# Side-chain replacements in a minibinder modelled against Leptospira 4a-hydroxytetrahydrobiopterin dehydratase

The starting design was an 84-residue minibinder that laid its third strand alongside a strand of the target, 4a-hydroxytetrahydrobiopterin dehydratase from Leptospira, with two helices adding further contacts. All structures and effects on binding described here were computational predictions, not measurements.

Target sequence: MSSARKMDPEEIRKNLPDSWEVLPIDGVYRIRKNFPFSTYSEGIRFVNEIAREAERLDHHPDLKVGYGNVGLEVFTHSLKGLSNLDLELALFSEKAYKADVS

Starting design: GRLSDEEIYRRLYEALQRRHRSFSGEPAEPDPEAVRRAFENLPALRDNVLVVFPFRRLDRPGPVDLIIMSARSLKELVADIEAQ

This is the structural model for those sequences.
């Protein structure tokens, strides 16, 4: 059973590569990154990997799937901000992406 | 007063447009049938079901973009709209 612990945006920034955006929308911080892929099918494979991790955490990002890229954005609505679960999902996506494009 | 279902639908449609623009920086429109079906079915969806919104970009030809969110996230978005 996963539980969310609120985290400050600065602590989140410290634990993520600079390529992640940490931004407020209407005063609620979110984290976001765009992941480029050579083909649509490679992007879909990444989406499936993210979906499996989201189910494991019971914590789901919003995804934008386009031609040659996948955008991922996540936050914790119940906390009106960012949590350890957002960070965990982001770190997983980095690891999965590096494995996919290696 | 309370928002009508049609006004909630309209605001949901606009919120999804903003979500796509936030990701891409480009204008696009969601499939209105997909938005209406999701809104109408939402109470019956379990929280972990994924909801898919096809988008057509307006500024260039290309494949359909997809916005994917959980039913929980969609319920939260609708609740935020109703609280306005």
């Amino acid at each position: 059973m996963s539980s969310a612990r609120k985290m400050d945006p600065e602590e989140i920034r410290k634990n993520l590569p600079d390529s992640w955006e940490v931004l407020p929308i209407d005063g609620v911080y979110r984290i976001r990154k765009n992941f480029p892929f050579s083909t649509y099918s490679e992007g879909i494979r990444f989406v499936n990997e993210i979906a499996r991790e989201a189910e494991r955490l019971d914590h789901h990002p919003d995804l934008k799937v386009g031609y040659g890229n996948v955008g991922l954005e996540v936050f914790t609505h119940s906390l009106k901000g960012l949590s350890n679960l957002d960070l965990e999902l982001a770190l997983f996506s980095e690891k999965a992406y590096k494995a996919d494009v290696s | 007063g309370r928002l009508s279902d049609e006004e909630i639908y309209r605001r949901l449609y606009e919120a999804l447009q903003r979500r796509h623009r936030s990701f891409s920086g480009e204008p696009a429109e969601p499939d209105p049938e997909a938005v209406r079906r999701a809104f109408e079915n939402l109470p019956a969806l379990r929280d972990n079901v994924l909801v898919v919104f096809p988008f057509r970009r307006l500024d260039r030809p290309g494949p359909v973009d997809l916005i994917i969110m959980s039913a929980r996230s969609l319920k939260e978005l609708v609740a935020d709209i109703e609280a306005q």

Binder Leu66 and Ile68 formed backbone hydrogen bonds with target Val65 and Leu63, while binder Asp65 and Ile67 lay against target Lys64. From the binder's first helix, Phe23 rested on the target's sheet, and Arg19 and Ser22 reached target Asp62 and Arg32, respectively. From its third helix, Arg72 paired with target Asp58, and Glu76 and Asp80 met target His77. Binder Asn48, in a loop, hydrogen-bonded to target Glu55.

Each variant was made from, and compared with, the parent sequence, meaning the best design up to that point. Residues belong to the binder unless assigned to the target.

## 1. Arginine at position 5

Arginine in place of Asp5 scored above the starting design and was carried forward. Neither side chain made steady contact with the target from this site in the first helix, so the interface did not explain the gain. The change in overall charge may have contributed.

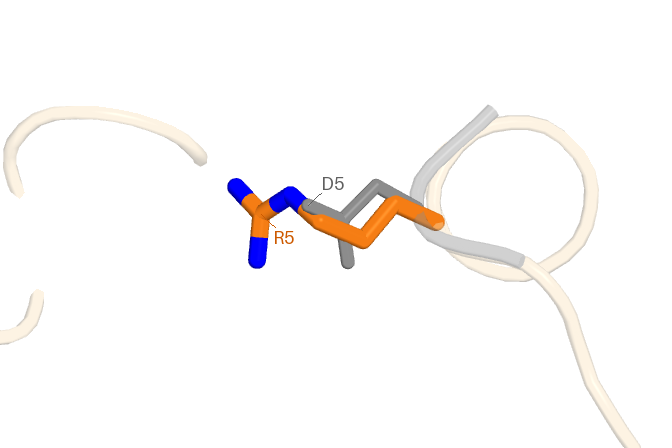
Arginine (orange) in place of Asp5 (gray), with no target residue (blue in other close-ups) near enough to be drawn. Each close-up shows one of several predicted models, with close polar atoms joined by dashes; the text counts only contacts that most of the models share.

## 2. Histidine at position 72

Histidine in place of Arg72 scored far below the parent sequence and was dropped. From the third helix, arginine had formed both a salt bridge with target Asp58 and a hydrogen bond to its backbone. The variant could not be placed reliably on the target. Histidine, shorter and mostly uncharged, probably could not supply this double attachment.

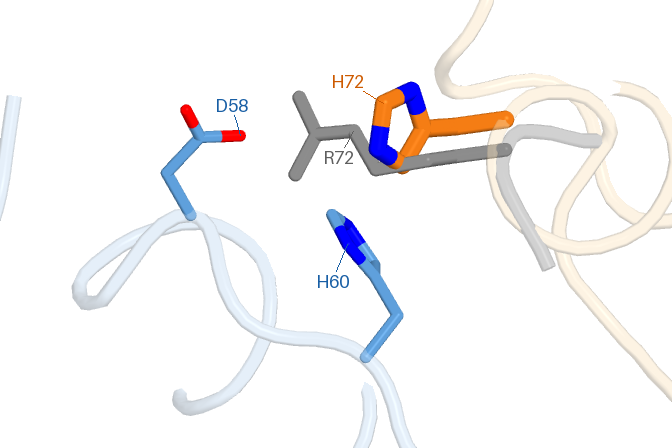
Histidine in place of Arg72, with target Asp58 and His60.

## 3. Leucine at position 67

Leucine in place of Ile67 underperformed in silico and was not kept. Isoleucine had packed against target Lys64, whereas leucine only grazed target Leu63. His20 gained contact with target Lys64, but Arg19 lost its packing against target Asp62 and a salt bridge with target Glu73. Because the two side chains are isomers, shape was the likely cause: isoleucine branches next to the backbone, which suits a strand.

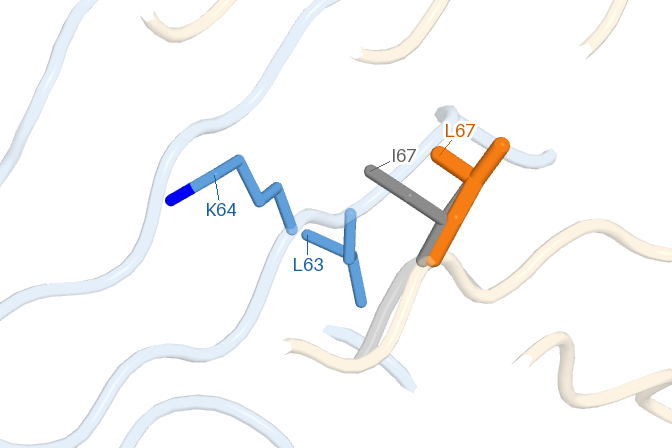
Leucine in place of Ile67, with target Leu63 and Lys64.

## 4. Arginine at position 23

With arginine in place of Phe23, the variant scored far below the parent sequence and was discarded. The ring had covered target Arg32, Leu63, Lys64, Gly71, Leu72 and Glu73, and no dependable binding mode emerged without it. A flexible cation was presumably a poor substitute for a flat, nonpolar ring lying among arginine and lysine side chains.

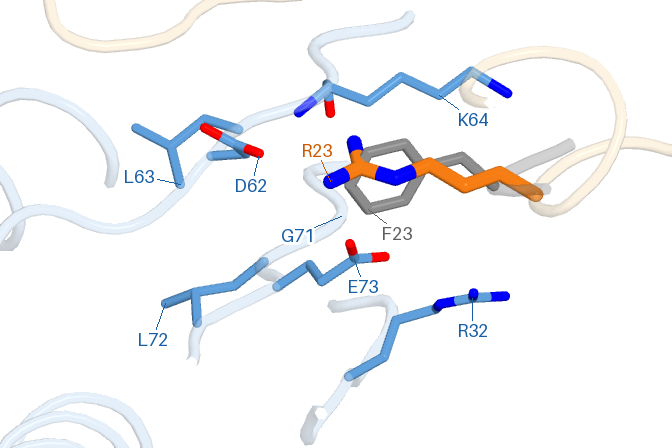
Arginine in place of Phe23, with target Arg32, Asp62 to Lys64, and Gly71 to Glu73.

## 5. Arginine at position 73

Arginine in place of Ser73 outperformed the parent sequence in silico and was retained. Serine had scarcely reached target His60 and Asp62 from the third helix. Arginine formed a salt bridge with target Asp62 and lay against target Phe75. Its reach and complementary charge apparently outweighed the loss of packing between Arg19 and the same aspartate.

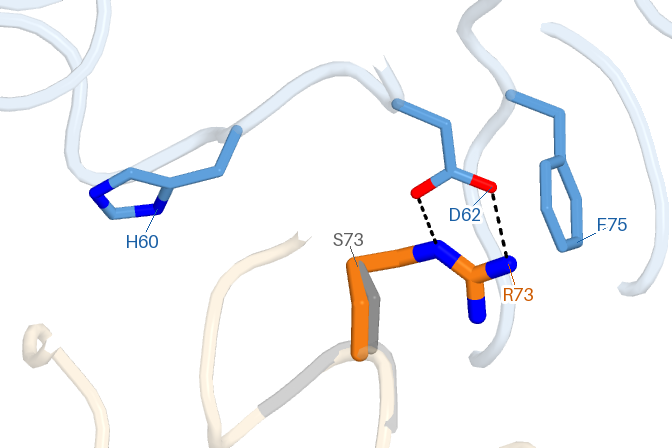
Arginine in place of Ser73, with target His60, Asp62 and Phe75.

## 6. Asparagine at position 67

Asparagine in place of Ile67 scored far below the parent sequence, so isoleucine stayed. Asparagine only brushed target Leu63 and Lys64, and Phe23 lost contact with that leucine. New contacts from His20 and Ser24 to target Lys64 did not compensate. A small polar group was probably ill suited to covering the hydrocarbon stem of the lysine.

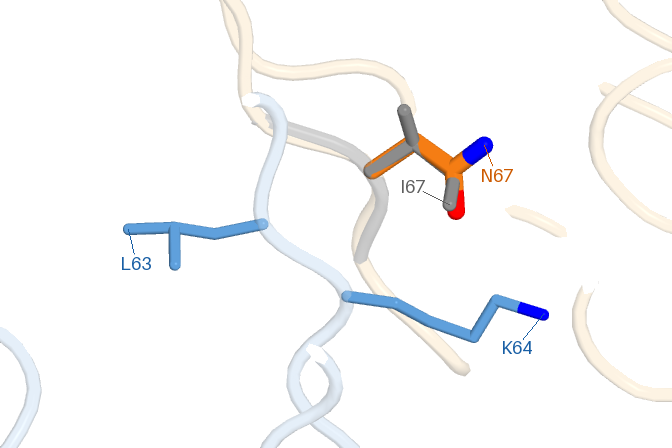
Asparagine in place of Ile67, with target Leu63 and Lys64.

## 7. Alanine at position 66

Alanine in place of Leu66 scored below the parent sequence and was set aside. The backbone hydrogen bond to target Val65 survived, and Ile68 gained packing against that valine, but Phe23 lost contact with target Leu63. Although leucine engaged the target through its backbone, its side chain may have helped to seat the third strand.

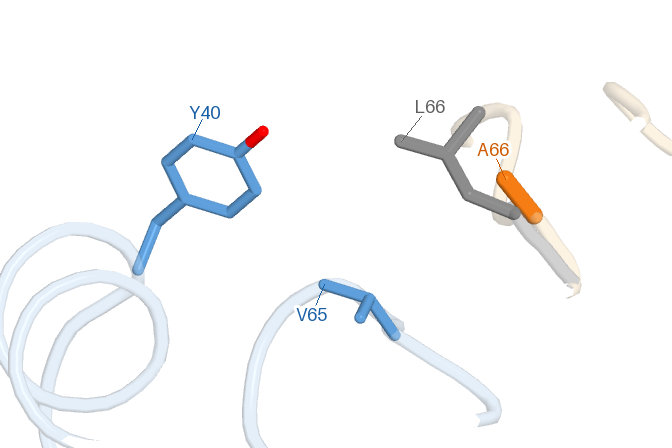
Alanine in place of Leu66, with target Tyr40 and Val65.

## 8. Glutamate at position 80

The variant with glutamate in place of Asp80 underperformed in silico and was not adopted. Both acids hydrogen-bonded to target His77, but only aspartate also packed against it. With charge unchanged, the extra methylene seemed to loosen the fit of the third helix at this point.

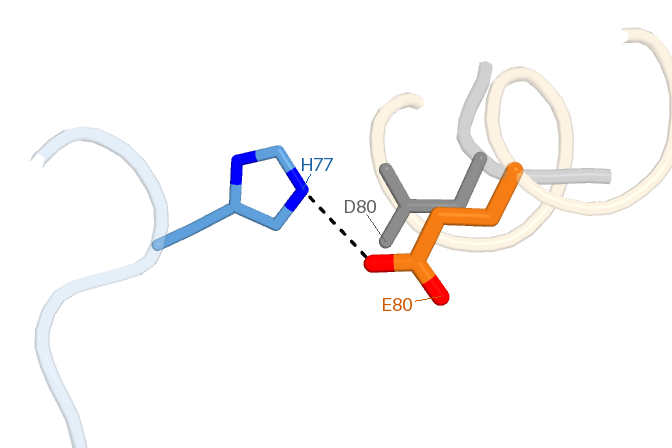
Glutamate in place of Asp80, with target His77.

## 9. Tryptophan at position 66

Tryptophan in place of Leu66 scored far below the parent sequence and was dropped. It kept the backbone hydrogen bond and added packing against target Tyr40 and Val65, yet Phe23 again lost target Leu63. Taken with the alanine variant, this suggested that a medium-sized side chain positioned the strand best, and that added contact need not improve the overall fit.

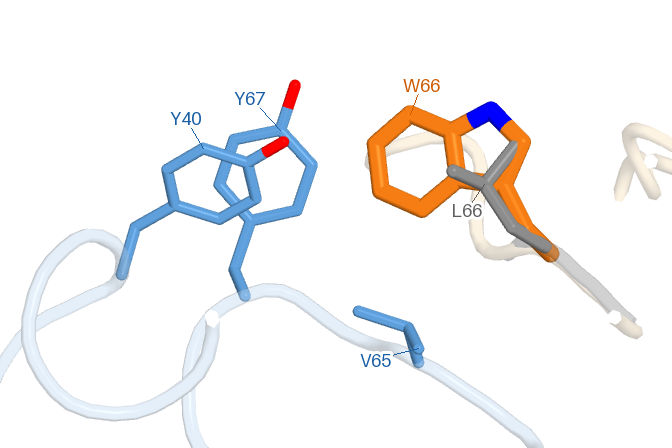
Tryptophan in place of Leu66, with target Tyr40, Val65 and Tyr67.

## 10. Leucine at position 76

Leucine in place of Glu76 underperformed by a wide margin in silico and was discarded. Like glutamate, it rested against target His77, but Asp80 lost its packing there, and Arg73 now lay near the like-charged target Arg30. The glutamate may have helped to orient Arg73, one helical turn away, in a way that leucine could not.

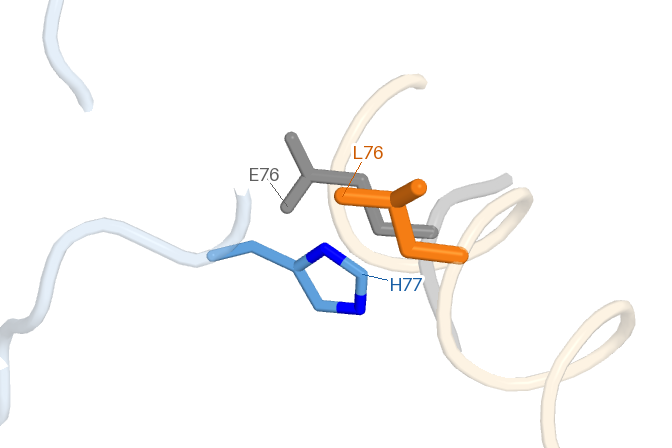
Leucine in place of Glu76, with target His77.

## 11. Tyrosine at position 80

Tyrosine in place of Asp80 scored far below the parent sequence and was not kept. Aspartate had packed against and hydrogen-bonded to target His77, whereas the variant's placement was too uncertain for contacts to be assigned. As with glutamate, the result was consistent with a preference for a short side chain here.

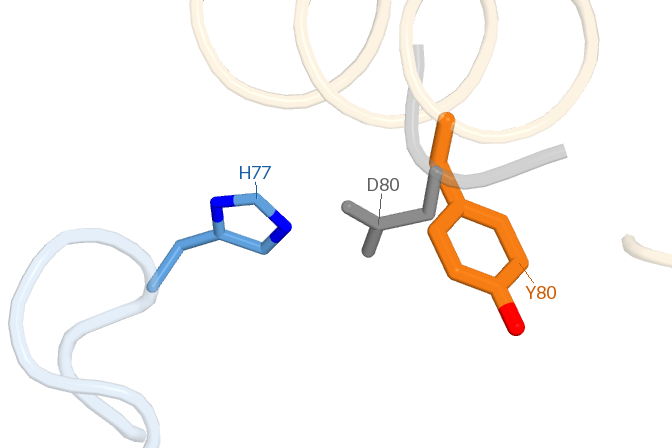
Tyrosine in place of Asp80, with target His77.

## 12. Tyrosine at position 20

Tyrosine in place of His20 scored above the parent sequence and was carried forward. Histidine had made only marginal contact with target Lys64 from the first helix. Tyrosine packed against it, plausibly because the larger ring better covered the lysine's stem. Elsewhere, Asn48 gained packing against target Glu55, and one like-charge pairing (Arg57 with target Lys64) gave way to another (Arg73 with target Arg30).

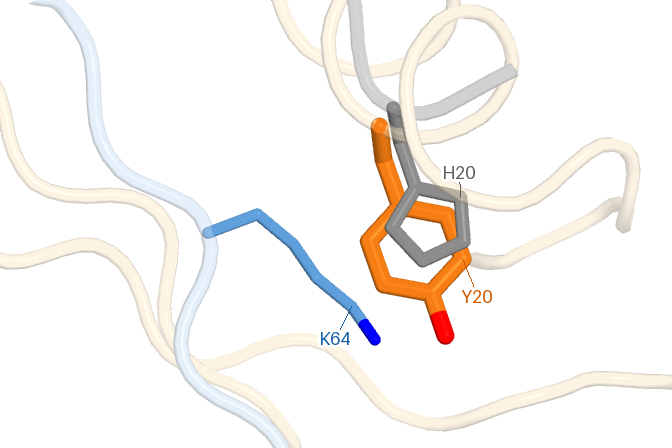
Tyrosine in place of His20, with target Lys64.

## 13. Positions 19, 50 and 69

Lysine in place of Arg19, phenylalanine in place of Leu50 and glutamine in place of Met69 together outperformed the parent sequence in silico, and all were retained. Lys19 kept the salt bridges to target Asp62 and Glu73 and added packing against the former. In the second strand, Phe50 lay against target Ala51 and His60, where leucine had only grazed the alanine. Gln69 preserved methionine's packing against target Asp62 and added a hydrogen bond. Arg73 also gained hydrogen bonds to the backbone of target His60 and Phe75 and no longer lay near target Arg30. The gain could not be assigned to any one replacement.

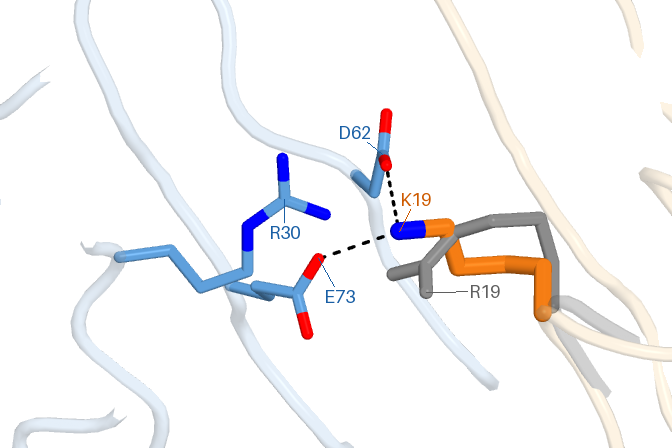
Lysine in place of Arg19, with target Arg30, Asp62 and Glu73.

## 14. Valine at position 48

With valine in place of Asn48, the variant scored far below the parent sequence and was dropped. The loop asparagine had hydrogen-bonded to and packed against target Glu55, and no reliable complex was predicted after its replacement. Valine's side chain cannot donate that bond, and its branching may also have disfavored the loop's conformation.

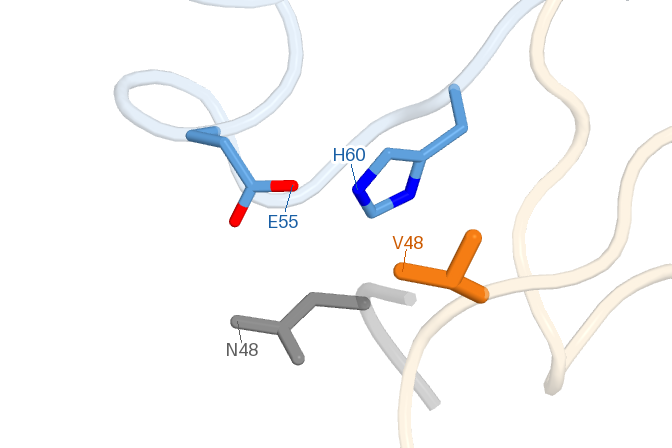
Valine in place of Asn48, laid onto the earlier design's pose, with target Glu55 and His60.

## 15. Positions 19, 20 and 50

A variant combining serine in place of Lys19, aspartate in place of Tyr20 and asparagine in place of Phe50 greatly underperformed in silico and was discarded. Ser19 and Asn50 made no steady target contact, giving up the lysine's salt bridges and the phenylalanine's packing. Asp20 exchanged ring packing for a salt bridge and a backbone hydrogen bond with target Lys64. Phe23 lost target Asp62 and Leu63, and Asn48 lost its hydrogen bond. The losses apparently outweighed the new charge pair, although their individual shares were unresolved.

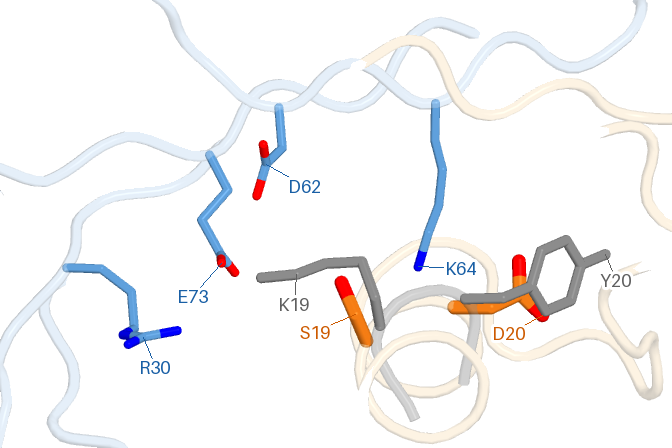
Serine in place of Lys19 and aspartate in place of Tyr20, with target Arg30, Asp62, Lys64 and Glu73.

## 16. Threonine at position 67

Threonine in place of Ile67 scored far below the parent sequence and was not adopted. It only skimmed target Leu63 and Lys64, while Asp65 lost its packing against that lysine and Phe23 lost target Asp62 and Leu63. Threonine branches like isoleucine but is smaller and polar. With the leucine and asparagine variants, this implied that the site needed both isoleucine's shape and its nonpolar bulk.

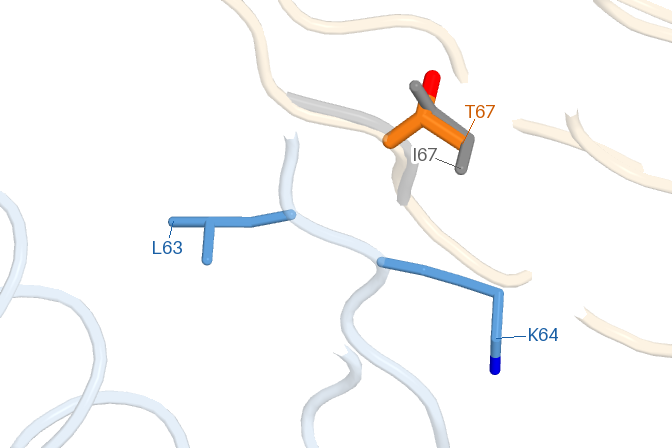
Threonine in place of Ile67, with target Leu63 and Lys64.

## 17. Glutamate at position 22

Glutamate in place of Ser22 scored about level with the parent sequence, and serine was kept. Serine's hydrogen bonds to target Arg32 gave way to a salt bridge with that residue and packing against target Ile25. The new acid also sat near target Glu73, so repulsion and lost hydrogen bonds may have cancelled the gains.

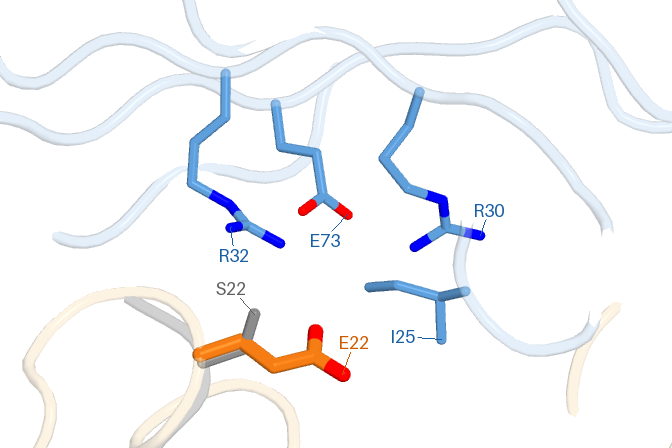
Glutamate in place of Ser22, with target Ile25, Arg30, Arg32 and Glu73.

## 18. Positions 69, 73 and 80

Phenylalanine in place of Gln69, serine in place of Arg73 and glutamate in place of Asp80 together scored far below the parent sequence, and none was kept. Phe69 touched target Asp62 without hydrogen-bonding to it, Ser73 lacked arginine's salt bridge, hydrogen bonds and packing, and Glu80 no longer held target His77. Arg72 also lost its bond to the backbone of target Asp58. Earlier single replacements had favored Arg73 and Asp80 over these alternatives, so both changes probably contributed, whereas the effect of Phe69 was not isolated.

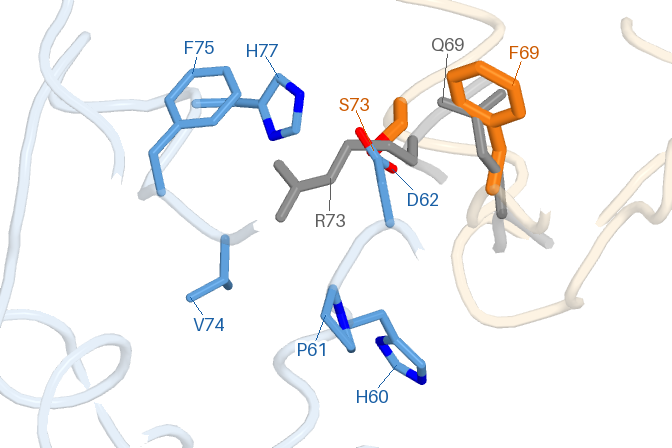
Serine in place of Arg73 and phenylalanine in place of Gln69, with target residues including His60, Asp62, Phe75 and His77.

## 19. Positions 67, 69 and 73

Alanine in place of Ile67, arginine in place of Gln69 and glutamine in place of Arg73 jointly underperformed by a large margin in silico, leaving the parent sequence unchanged. No trustworthy arrangement on the target was obtained. The original residues had packed against target Lys64 and formed polar bonds with target Asp62, so both areas may have suffered, but no single replacement could be blamed.

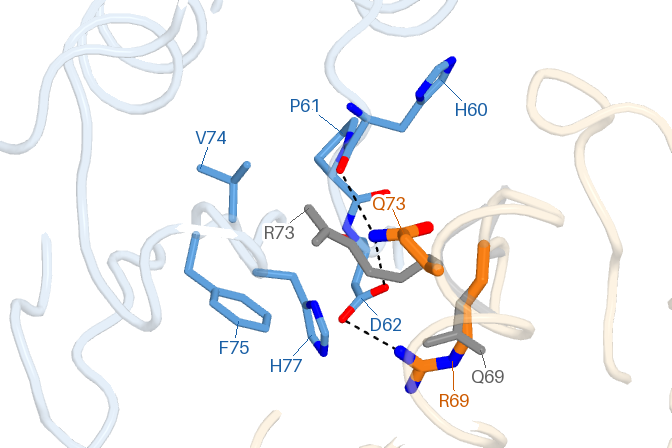
Glutamine in place of Arg73 and arginine in place of Gln69, with target residues including His60, Asp62, Phe75 and His77.

## The final design and the target's preferences

Variant 13 was the best overall, scoring far above the starting design with a confidently predicted interface. It carried the replacements Arg5, Lys19, Tyr20, Phe50, Gln69 and Arg73.

Final design: GRLSREEIYRRLYEALQRKYRSFSGEPAEPDPEAVRRAFENLPALRDNVFVVFPFRRLDRPGPVDLIIQSARRLKELVADIEAQ

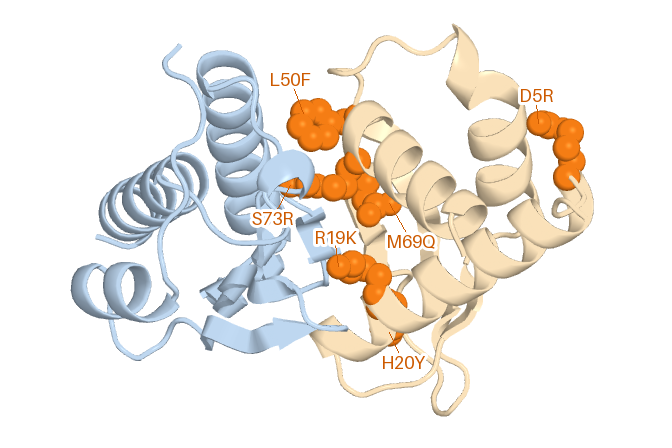
The whole final complex, with the target in pale blue, the binder in pale orange and side chains that differ from the start as orange spheres.

The predictions favored a binder strand paired with target Leu63 and Val65, carrying medium-sized leucine at position 66 and isoleucine at 67. Around target Lys64 they favored nonpolar and aromatic cover from Ile67, Phe23 and Tyr20.

The target's acidic residues were best met by cations and hydrogen-bond donors: Arg72 for target Asp58, Arg73 for target Asp62 and Asn48 for target Glu55. Beside target His77, the preferred side chains were acidic, with glutamate at 76 and the shorter aspartate at 80. Lys19, Phe50 and Gln69 were supported only as a group, Arg5 helped without steady contact, and position 22 accepted serine or glutamate.

The predictions disfavored reshaping or shrinking Ile67, very small or very large residues at 66, a cation at 23, shorter substitutes for the arginines at 72 and 73, nonpolar residues at 48 or 76, and longer side chains at 80.